# Side-chain replacements in a minibinder against histidinol phosphate phosphatase

The surface that the binder covered on histidinol phosphate phosphatase from Chloroflexota was made of helices, a short strand and neighbouring loops. It mixed nonpolar and aromatic side chains with exposed backbone and charges of both signs. The binder was an 89-residue helical miniprotein.

Target sequence: MDEGRRAHVSAVSDLKDAVLLTSELNTLAHYGRAEAWQRLVDATCIQRTWGDAYGYALVATGRAEIMVDPITEVWDCDPLPVTLEEAGGTFTDWRGRPTIYGGEAIATNGMLFEQVMGLVAGTRRAGQRGQTGL

Starting binder sequence: MSEKAKKIIEELEELFEEIPLPKEMKMLIVVQALEGYYSLEGILTEEDFNSILDYFRNKYGHPAFEKVDFKPGMSFKELKKEVFELLNQ

Co-folded model of the target and the binder:
């Protein structure tokens, strides 16, 4: 009886070996994240566009390493952020804060969290400068 | 049912054995994976889309999903919103 298995993130610890996911390529440019995305692409092995809940489930089960979404809906009643953390991963906004209400999300296998944050932090201000209320 | 559809079913079933999710989330993941194969790969036929969907509906049958008409090409954002709205009733 195999129902006792628990999801586990991958042990990949170097970005060059990572599978990088996002839901939709066009949102990255639209929300000012194109430069951060390109740095992630240049650093990682494979990039795929697998939608939303499926992509986060792939990270939680060790089938991919990183998922980034520059725009997300509210995660109320969605078990995946908790499931990902229980699998040993991280689920944060793009500032690295653990939240389901950020309107943006980054999931990692945990091992790569700091490396990912280092690459996404550098362009946030350039891509989203100064437009409050717009 | 095509061999491609059988393989996709097997891969999704392996994933679901590793991650303890409610049936409604499993069905959402099935639809999102199917849309990715259909819209992005362009190699999944409408027949295979519907066959895989029917397989998982019979397996995970949840009343909320009986009210949503899953079709190839649905927006993932619209689908997710409808499903979560139904689950919050």
């Amino acid at each position: 009886m195999d129902e006792g298995r628990r999801a586990h993130v991958s042990a990949v610890s170097d970005l060059k070996d990572a599978v990088l996911l996002t839901s939709e390529l066009n949102t990255l440019a639209h929300y000012g994240r194109a430069e951060a995305w390109q740095r992630l692409v240049d650093a990682t092995c494979i990039q795929r566009t697998w939608g939303d809940a499926y992509g986060y489930a792939l990270v939680a089960t060790g089938r991919a390493e990183i998922m980034v979404d520059p725009i997300t809906e509210v995660w109320d009643c969605d078990p995946l952020p908790v499931t990902l953390e229980e699998a040993g991963g991280t689920f944060t906004d793009w500032r690295g804060r653990p939240t389901i209400y950020g309107g943006e999300a980054i999931a990692t296998n945990g091992m790569l969290f700091e490396q990912v944050m280092g690459l996404v932090a550098g362009t946030r201000r350039a891509g989203q400068r100064g437009q409050t209320g717009l | 049912m095509s061999e491609k559809a059988k393989k996709i079913i097997e891969e999704l079933e392996e994933l679901f054995e590793e991650i303890p999710l409610p049936k409604e989330m499993k069905m959402l993941i099935v639809v999102q994976a199917l849309e990715g194969y259909y819209s992005l790969e362009g190699i999944l036929t409408e027949e295979d889309f519907n066959s895989i969907l029917d397989y998982f509906r019979n397996k995970y049958g949840h009343p909320a999903f009986e009210k949503v008409d899953f079709k190839p090409g649905m927006s993932f954002k619209e689908l997710k919103k409808e499903v979560f709205e139904l689950l919050n009733q």

All structures were computed, and every statement about binding is a prediction from a modelled interface, not a measurement. Each trial altered the best design so far and was compared with it.

## Glu14→Arg + Glu18→Ala

The binder's Glu14 grazed target Arg63, while its Glu18 formed a salt bridge with that arginine and a backbone hydrogen bond with target Ala7. Replacing both ranked far lower. Ala18 kept the backbone bond but lost the bridge, and Arg14 brought positive charge near Arg63. Both changes probably worsened the electrostatics, although binder Glu11 gained a bridge to the arginine.

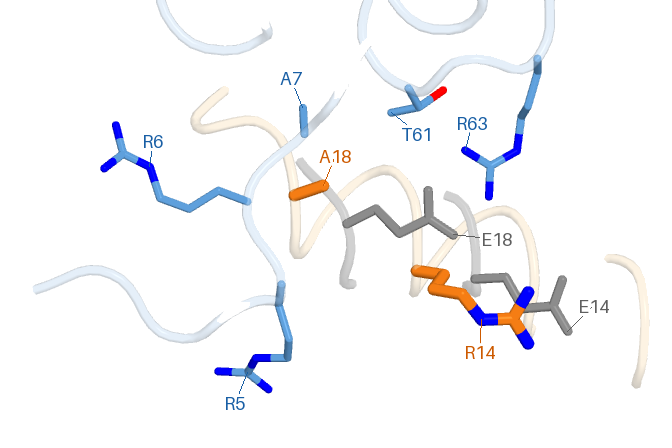
Glu14→Arg + Glu18→Ala near target Ala7 and Arg63, with old side chains gray, new ones orange and target residues blue. Each close-up shows one of several predicted models, with close polar atoms joined by dashes; the discussion ignores those that don't recur across predictions.

## Leu15→Glu

Leu15, in the binder's first helix, rested against target Tyr54, Ala57 and Arg63. With glutamate there, computed binding fell steeply. The variant could not be placed reliably, perhaps because burying a carboxylate in this largely nonpolar site cost more than Arg63 could repay.

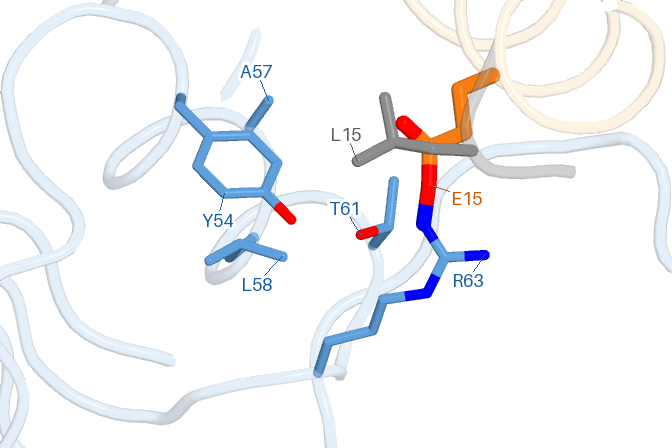
Leu15→Glu beside target Tyr54, Ala57 and Arg63.

## Leu15→Val + Ala33→Gly

Binder Leu15 and Ala33 met target Tyr54 from the first and second helices, respectively. Shortening both was expected to hurt. Val15 retained only its contact with target Arg63, and Gly33 scarcely reached the tyrosine. Lost packing was the likely cause, though glycine may also have loosened the helix.

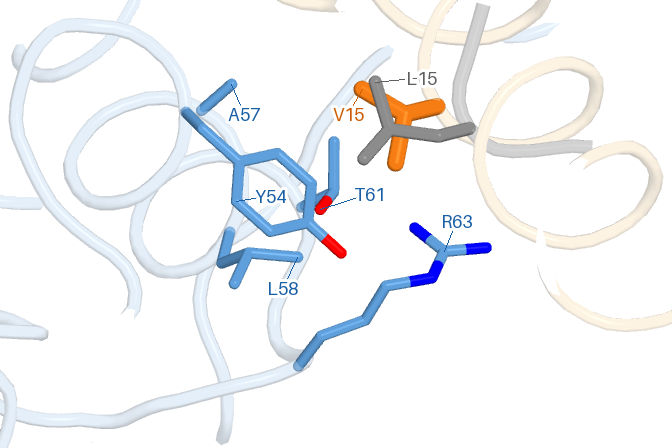
Leu15→Val with target Tyr54, Ala57 and Arg63.

## Ala33→Asn + Lys80→Tyr

Binder Ala33 lay against target Tyr54, and Lys80, in the fifth helix, formed salt bridges with target Asp52 and Asp78. The variant ranked much lower, and its position on the target was uncertain. Tyrosine could not supply lysine's charge, and asparagine may have crowded Tyr54, but their effects could not be separated.

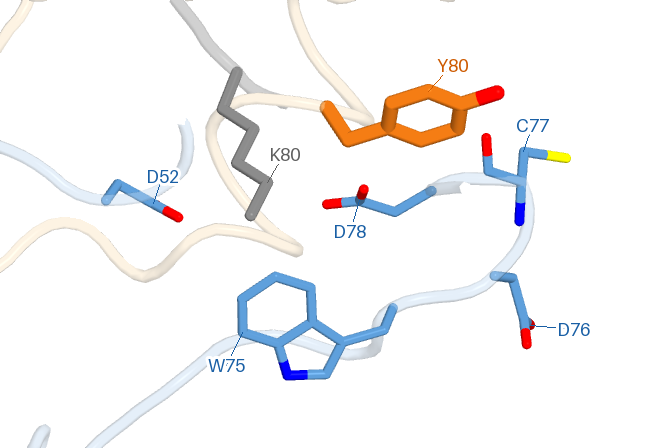
Lys80→Tyr laid onto the earlier pose, near target Asp52, Asp76 and Asp78.

## Ile29→Arg + Leu40→His

On the binder's second helix, Ile29 covered target Ala53 and Tyr54, and Leu40 touched target Thr49. Computed binding dropped sharply with these replacements. No dependable arrangement emerged, plausibly because nonpolar contacts had been handed to more polar side chains.

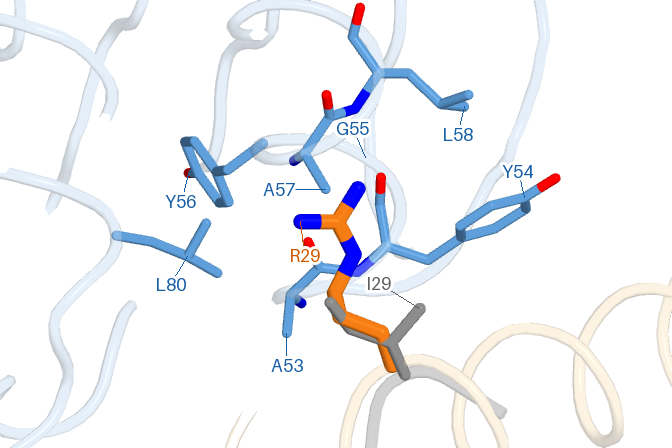
Ile29→Arg laid onto the earlier pose, beside target Ala53, Tyr54 and Ala57.

## Leu15→Trp + Asn88→Met

Binder Leu15 fitted among target Tyr54, Ala57 and Arg63, whereas Asn88, near the chain's end, only brushed target Cys77. This pair was expected to hurt badly, and the modelled complex was unreliable. Tryptophan may have been too bulky for the leucine's site, although the methionine was not tested separately.

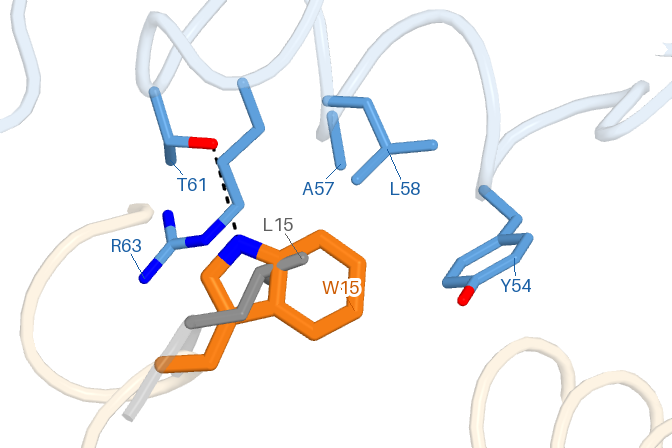
Leu15→Trp among target Tyr54, Ala57 and Arg63.

## Leu12→Gln + Met25→Arg

Binder Leu12 lay at the edge of target Tyr54, and Met25 leaned on target Asp78 and Pro79. The resulting design ranked far lower. Gln12 gained a hydrogen bond to the tyrosine, but Arg25 made only glancing contacts, and binder Leu21 left target Leu80. Thinner nonpolar cover around Pro79 and Leu80 may have outweighed the new bond.

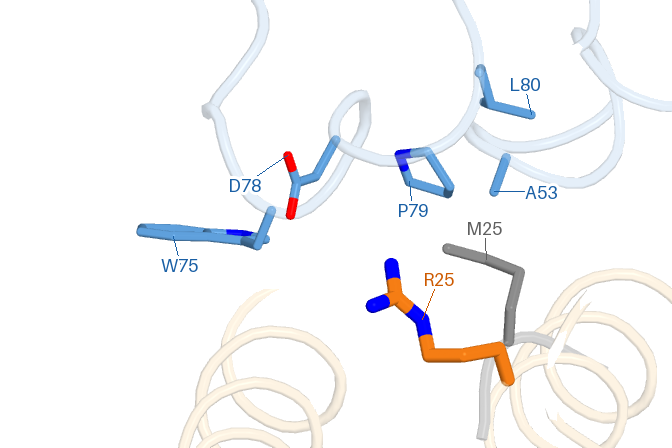
Met25→Arg near target Asp78, Pro79 and Leu80.

## Phe76→Asn

Phe76, in the binder's fifth helix, sat against target Gly51. Computed binding went up with asparagine, and the replacement was carried forward. Asn76 itself hardly touched the target, but binder Gln32 gained a hydrogen bond to target Asp52, Lys80 a salt bridge to target Asp76, and Phe84 a contact with target Trp75. Removing the ring may have let these neighbours settle closer.

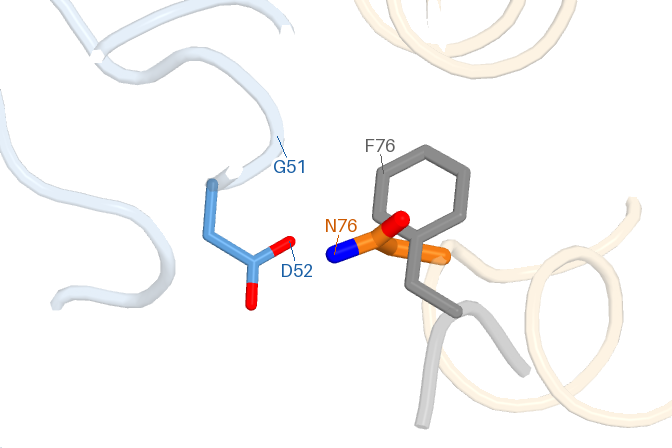
Phe76→Asn beside target Gly51 and Asp52.

## Glu18→Gln + Gln32→Leu

Binder Glu18 paired with target Arg63, while Gln32 hydrogen-bonded to target Asp52 and the backbone of Ala53 and Tyr54. Together, the replacements ranked lower. Gln18 offered Arg63 a neutral hydrogen bond in place of the salt bridge, and Leu32 merely rested on target Gly51. Either loss of polar pairing could have explained the decline.

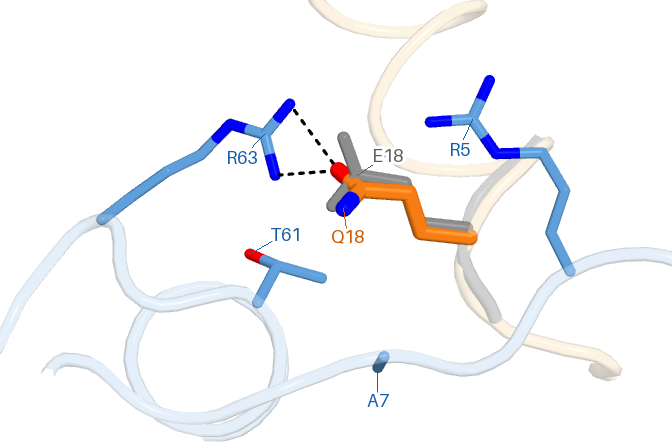
Glu18→Gln with target Ala7, Thr61 and Arg63.

## Gly36→Asp + Glu41→Asp

In the binder's second helix, Gly36 skimmed target Trp50, and Glu41 formed a salt bridge with target Arg48. Computed binding went down. Asp36 packed against Trp50 and bonded to the backbone of target Gly51, but the shorter Asp41 made no lasting contact. The lost bridge, or the charge beside Trp50, may have outweighed those gains.

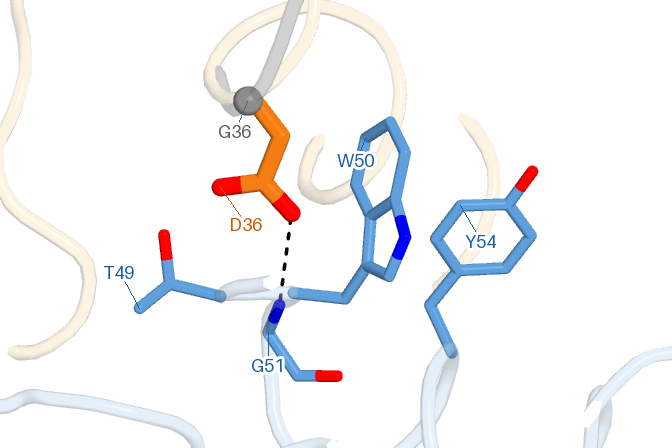
Gly36→Asp near target Trp50 and Gly51.

## Ile29→Ala + Asn76→Tyr

Binder Ile29 packed against target Ala53 and Tyr54, and Asn76 lightly touched target Gly51 and Asp52. These replacements were expected to hurt. Ala29 kept the same partners with less surface, while the Gln32 bond to target Asp52 and the Glu41 bridge to target Arg48 disappeared. The former had also been absent with Phe76, suggesting that a ring there interfered with it.

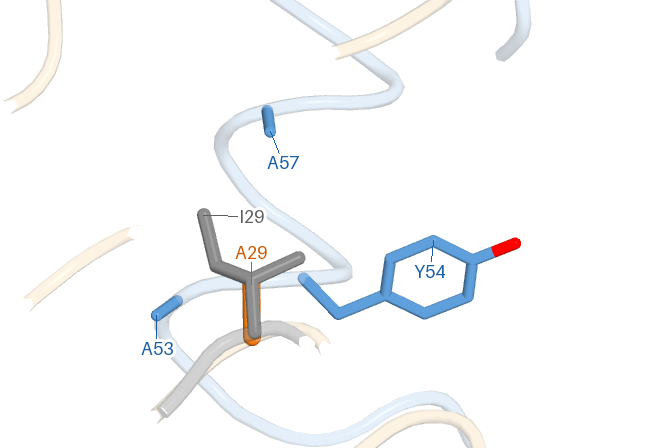
Ile29→Ala against target Ala53 and Tyr54.

## Met27→Ile + Glu41→Tyr

Binder Met27 had no persistent partner on the target, whereas Glu41 paired with target Arg48. The variant ranked higher, and both replacements were retained. Ile27 stayed out of contact, but Tyr41 packed against target Arg48 and Trp50 and hydrogen-bonded to the backbone of Thr49. This fit along the strand probably more than repaid the salt bridge, though a contribution from Ile27 could not be excluded.

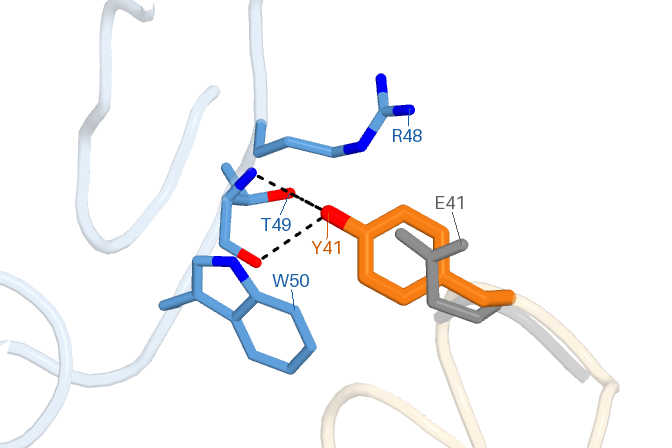
Glu41→Tyr beside target Arg48, Thr49 and Trp50.

## Ser51→Glu

Ser51, in the binder's third helix, made no steady contact with the target. Glutamate left computed binding essentially unchanged and was not kept. It found no partner either, as suited a position away from the interface.

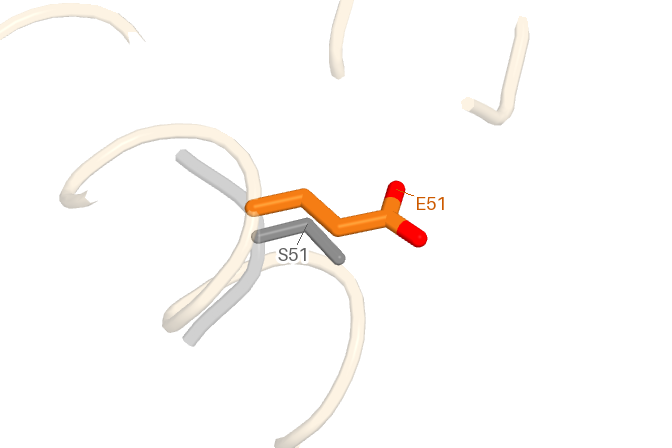
Ser51→Glu, with no target residue close enough to be drawn.

## Ile43→Glu + Lys77→Tyr

Binder Ile43 lay in a loop clear of the target, and Lys77 just reached target Glu24. The pair was expected to help, and it became part of the best design so far. Glu43 remained unengaged, while Tyr77 packed against target Glu73, and binder Lys81 and Phe84 met target Trp75 and Cys77, respectively. Closer packing of the fifth helix was a possible reason, but neither replacement was tested alone.

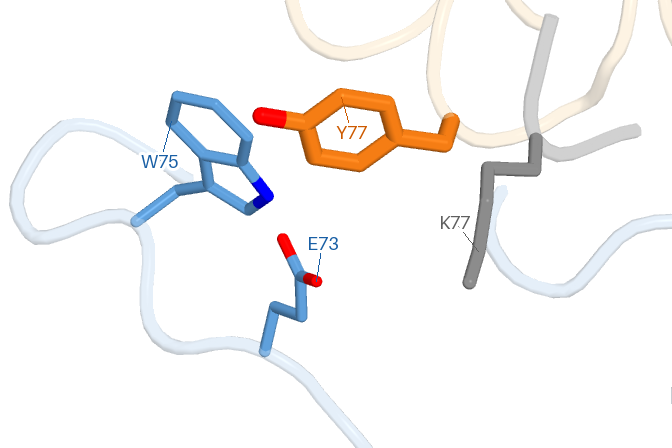
Lys77→Tyr near target Glu73 and Trp75.

## Glu35→Arg

Glu35, on the binder's second helix, lacked a regular target contact. Reversing its charge raised computed binding, and the arginine was kept. Arg35 formed a salt bridge with target Glu24, to which binder Asn76 gained a backbone hydrogen bond. Charge complementarity with this loop probably explained the gain, despite the loss of the contacts just made by Lys81 and Phe84.

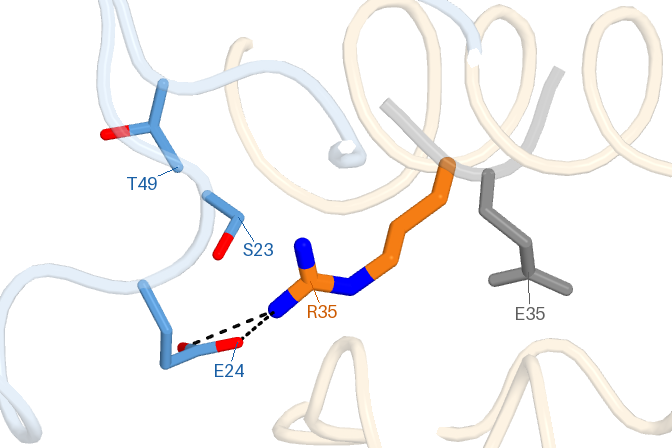
Glu35→Arg with target Ser23, Glu24 and Thr49.

## Gln32→Lys

Binder Gln32 touched target Gly51 and hydrogen-bonded to Asp52 and the backbone of Ala53 and Tyr54. Lysine ranked far lower. It formed a salt bridge with Asp52 but lost the backbone bonds, and binder Leu21 and Leu40 slipped off their partners. An amide can both donate and accept hydrogen bonds, so lysine, like leucine earlier, probably could not satisfy this backbone.

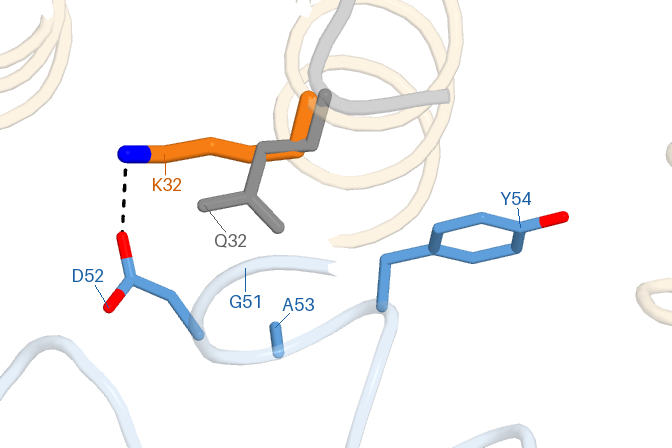
Gln32→Lys among target Gly51, Asp52, Ala53 and Tyr54.

## Ile19→Leu

Ile19, in the loop after the binder's first helix, lay against target Ala57, Thr61 and Thr83. Leucine ranked about level with it and was not adopted. It preserved these contacts and added target Ala60, suggesting that the site accepted either shape of aliphatic side chain.

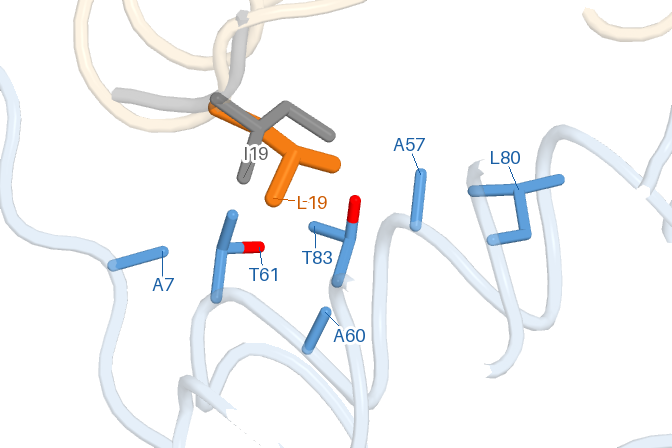
Ile19→Leu near target Ala57, Ala60, Thr61 and Thr83.

## Ala33→Asp + Tyr41→Phe

Binder Ala33 abutted target Tyr54, while Tyr41 lay on target Arg48 and bonded to the backbone of Thr49. Computed binding went down heavily. Asp33 hydrogen-bonded to Tyr54, but Phe41, lacking a hydroxyl, lost the backbone bond and packed on target Trp50 instead. The binder's Arg35 salt bridge also broke. A partly buried charge, the missing hydroxyl or both may have been responsible.

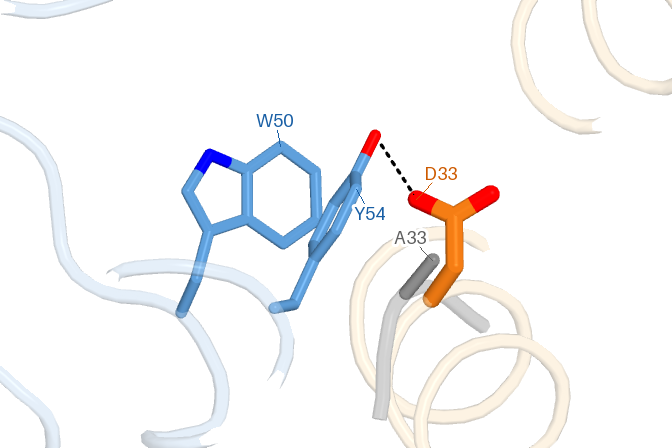
Ala33→Asp beside target Trp50 and Tyr54.

## The final design and the preferences of the target

The best design overall carried Met27→Ile + Glu35→Arg + Glu41→Tyr + Ile43→Glu + Phe76→Asn + Lys77→Tyr. It ranked far higher than the start, and its interface was predicted with confidence, although Tyr77 was not among its settled contacts.

Final binder sequence: MSEKAKKIIEELEELFEEIPLPKEMKILIVVQALRGYYSLYGELTEEDFNSILDYFRNKYGHPAFEKVDFKPGMSNYELKKEVFELLNQ

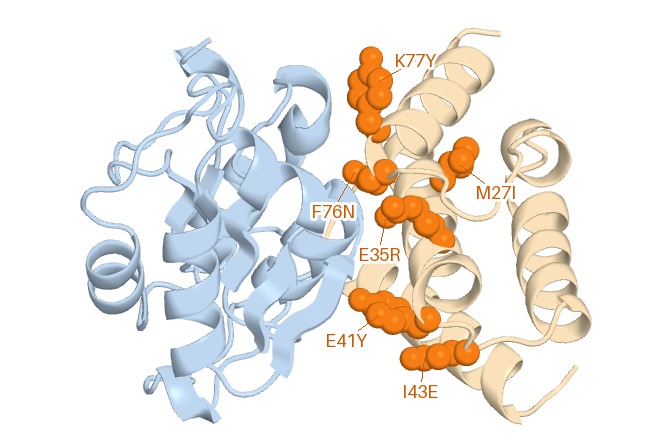
The whole final complex, with the target pale blue, the binder pale orange and side chains that differ from the start as orange spheres.

The predictions favored a closely fitted nonpolar core around target Tyr54, made by binder Leu15, Ile29 and the small Ala33. Isoleucine or leucine served at binder position 19, and Leu21 and Met25 covered target Leu80 and Pro79. Within this core, the amide of binder Gln32 was preferred for bonding to the backbone of target Ala53 and Tyr54.

Around the core, the favored designs matched charges: binder Glu18 with target Arg63, Arg35 with target Glu24, and Lys80 with target Asp52 and Asp76. Binder Tyr37, Leu40 and Tyr41 covered the target's strand, with Tyr41 also bonding to its backbone, and asparagine suited binder position 76 better than an aromatic ring.

The predictions argued against charge or a marked change of size in the core, positive charge beside target Arg63, and trading backbone hydrogen bonds for a salt bridge. The evidence was firmest at binder positions 15, 32, 35 and 76, where single replacements changed the ranking.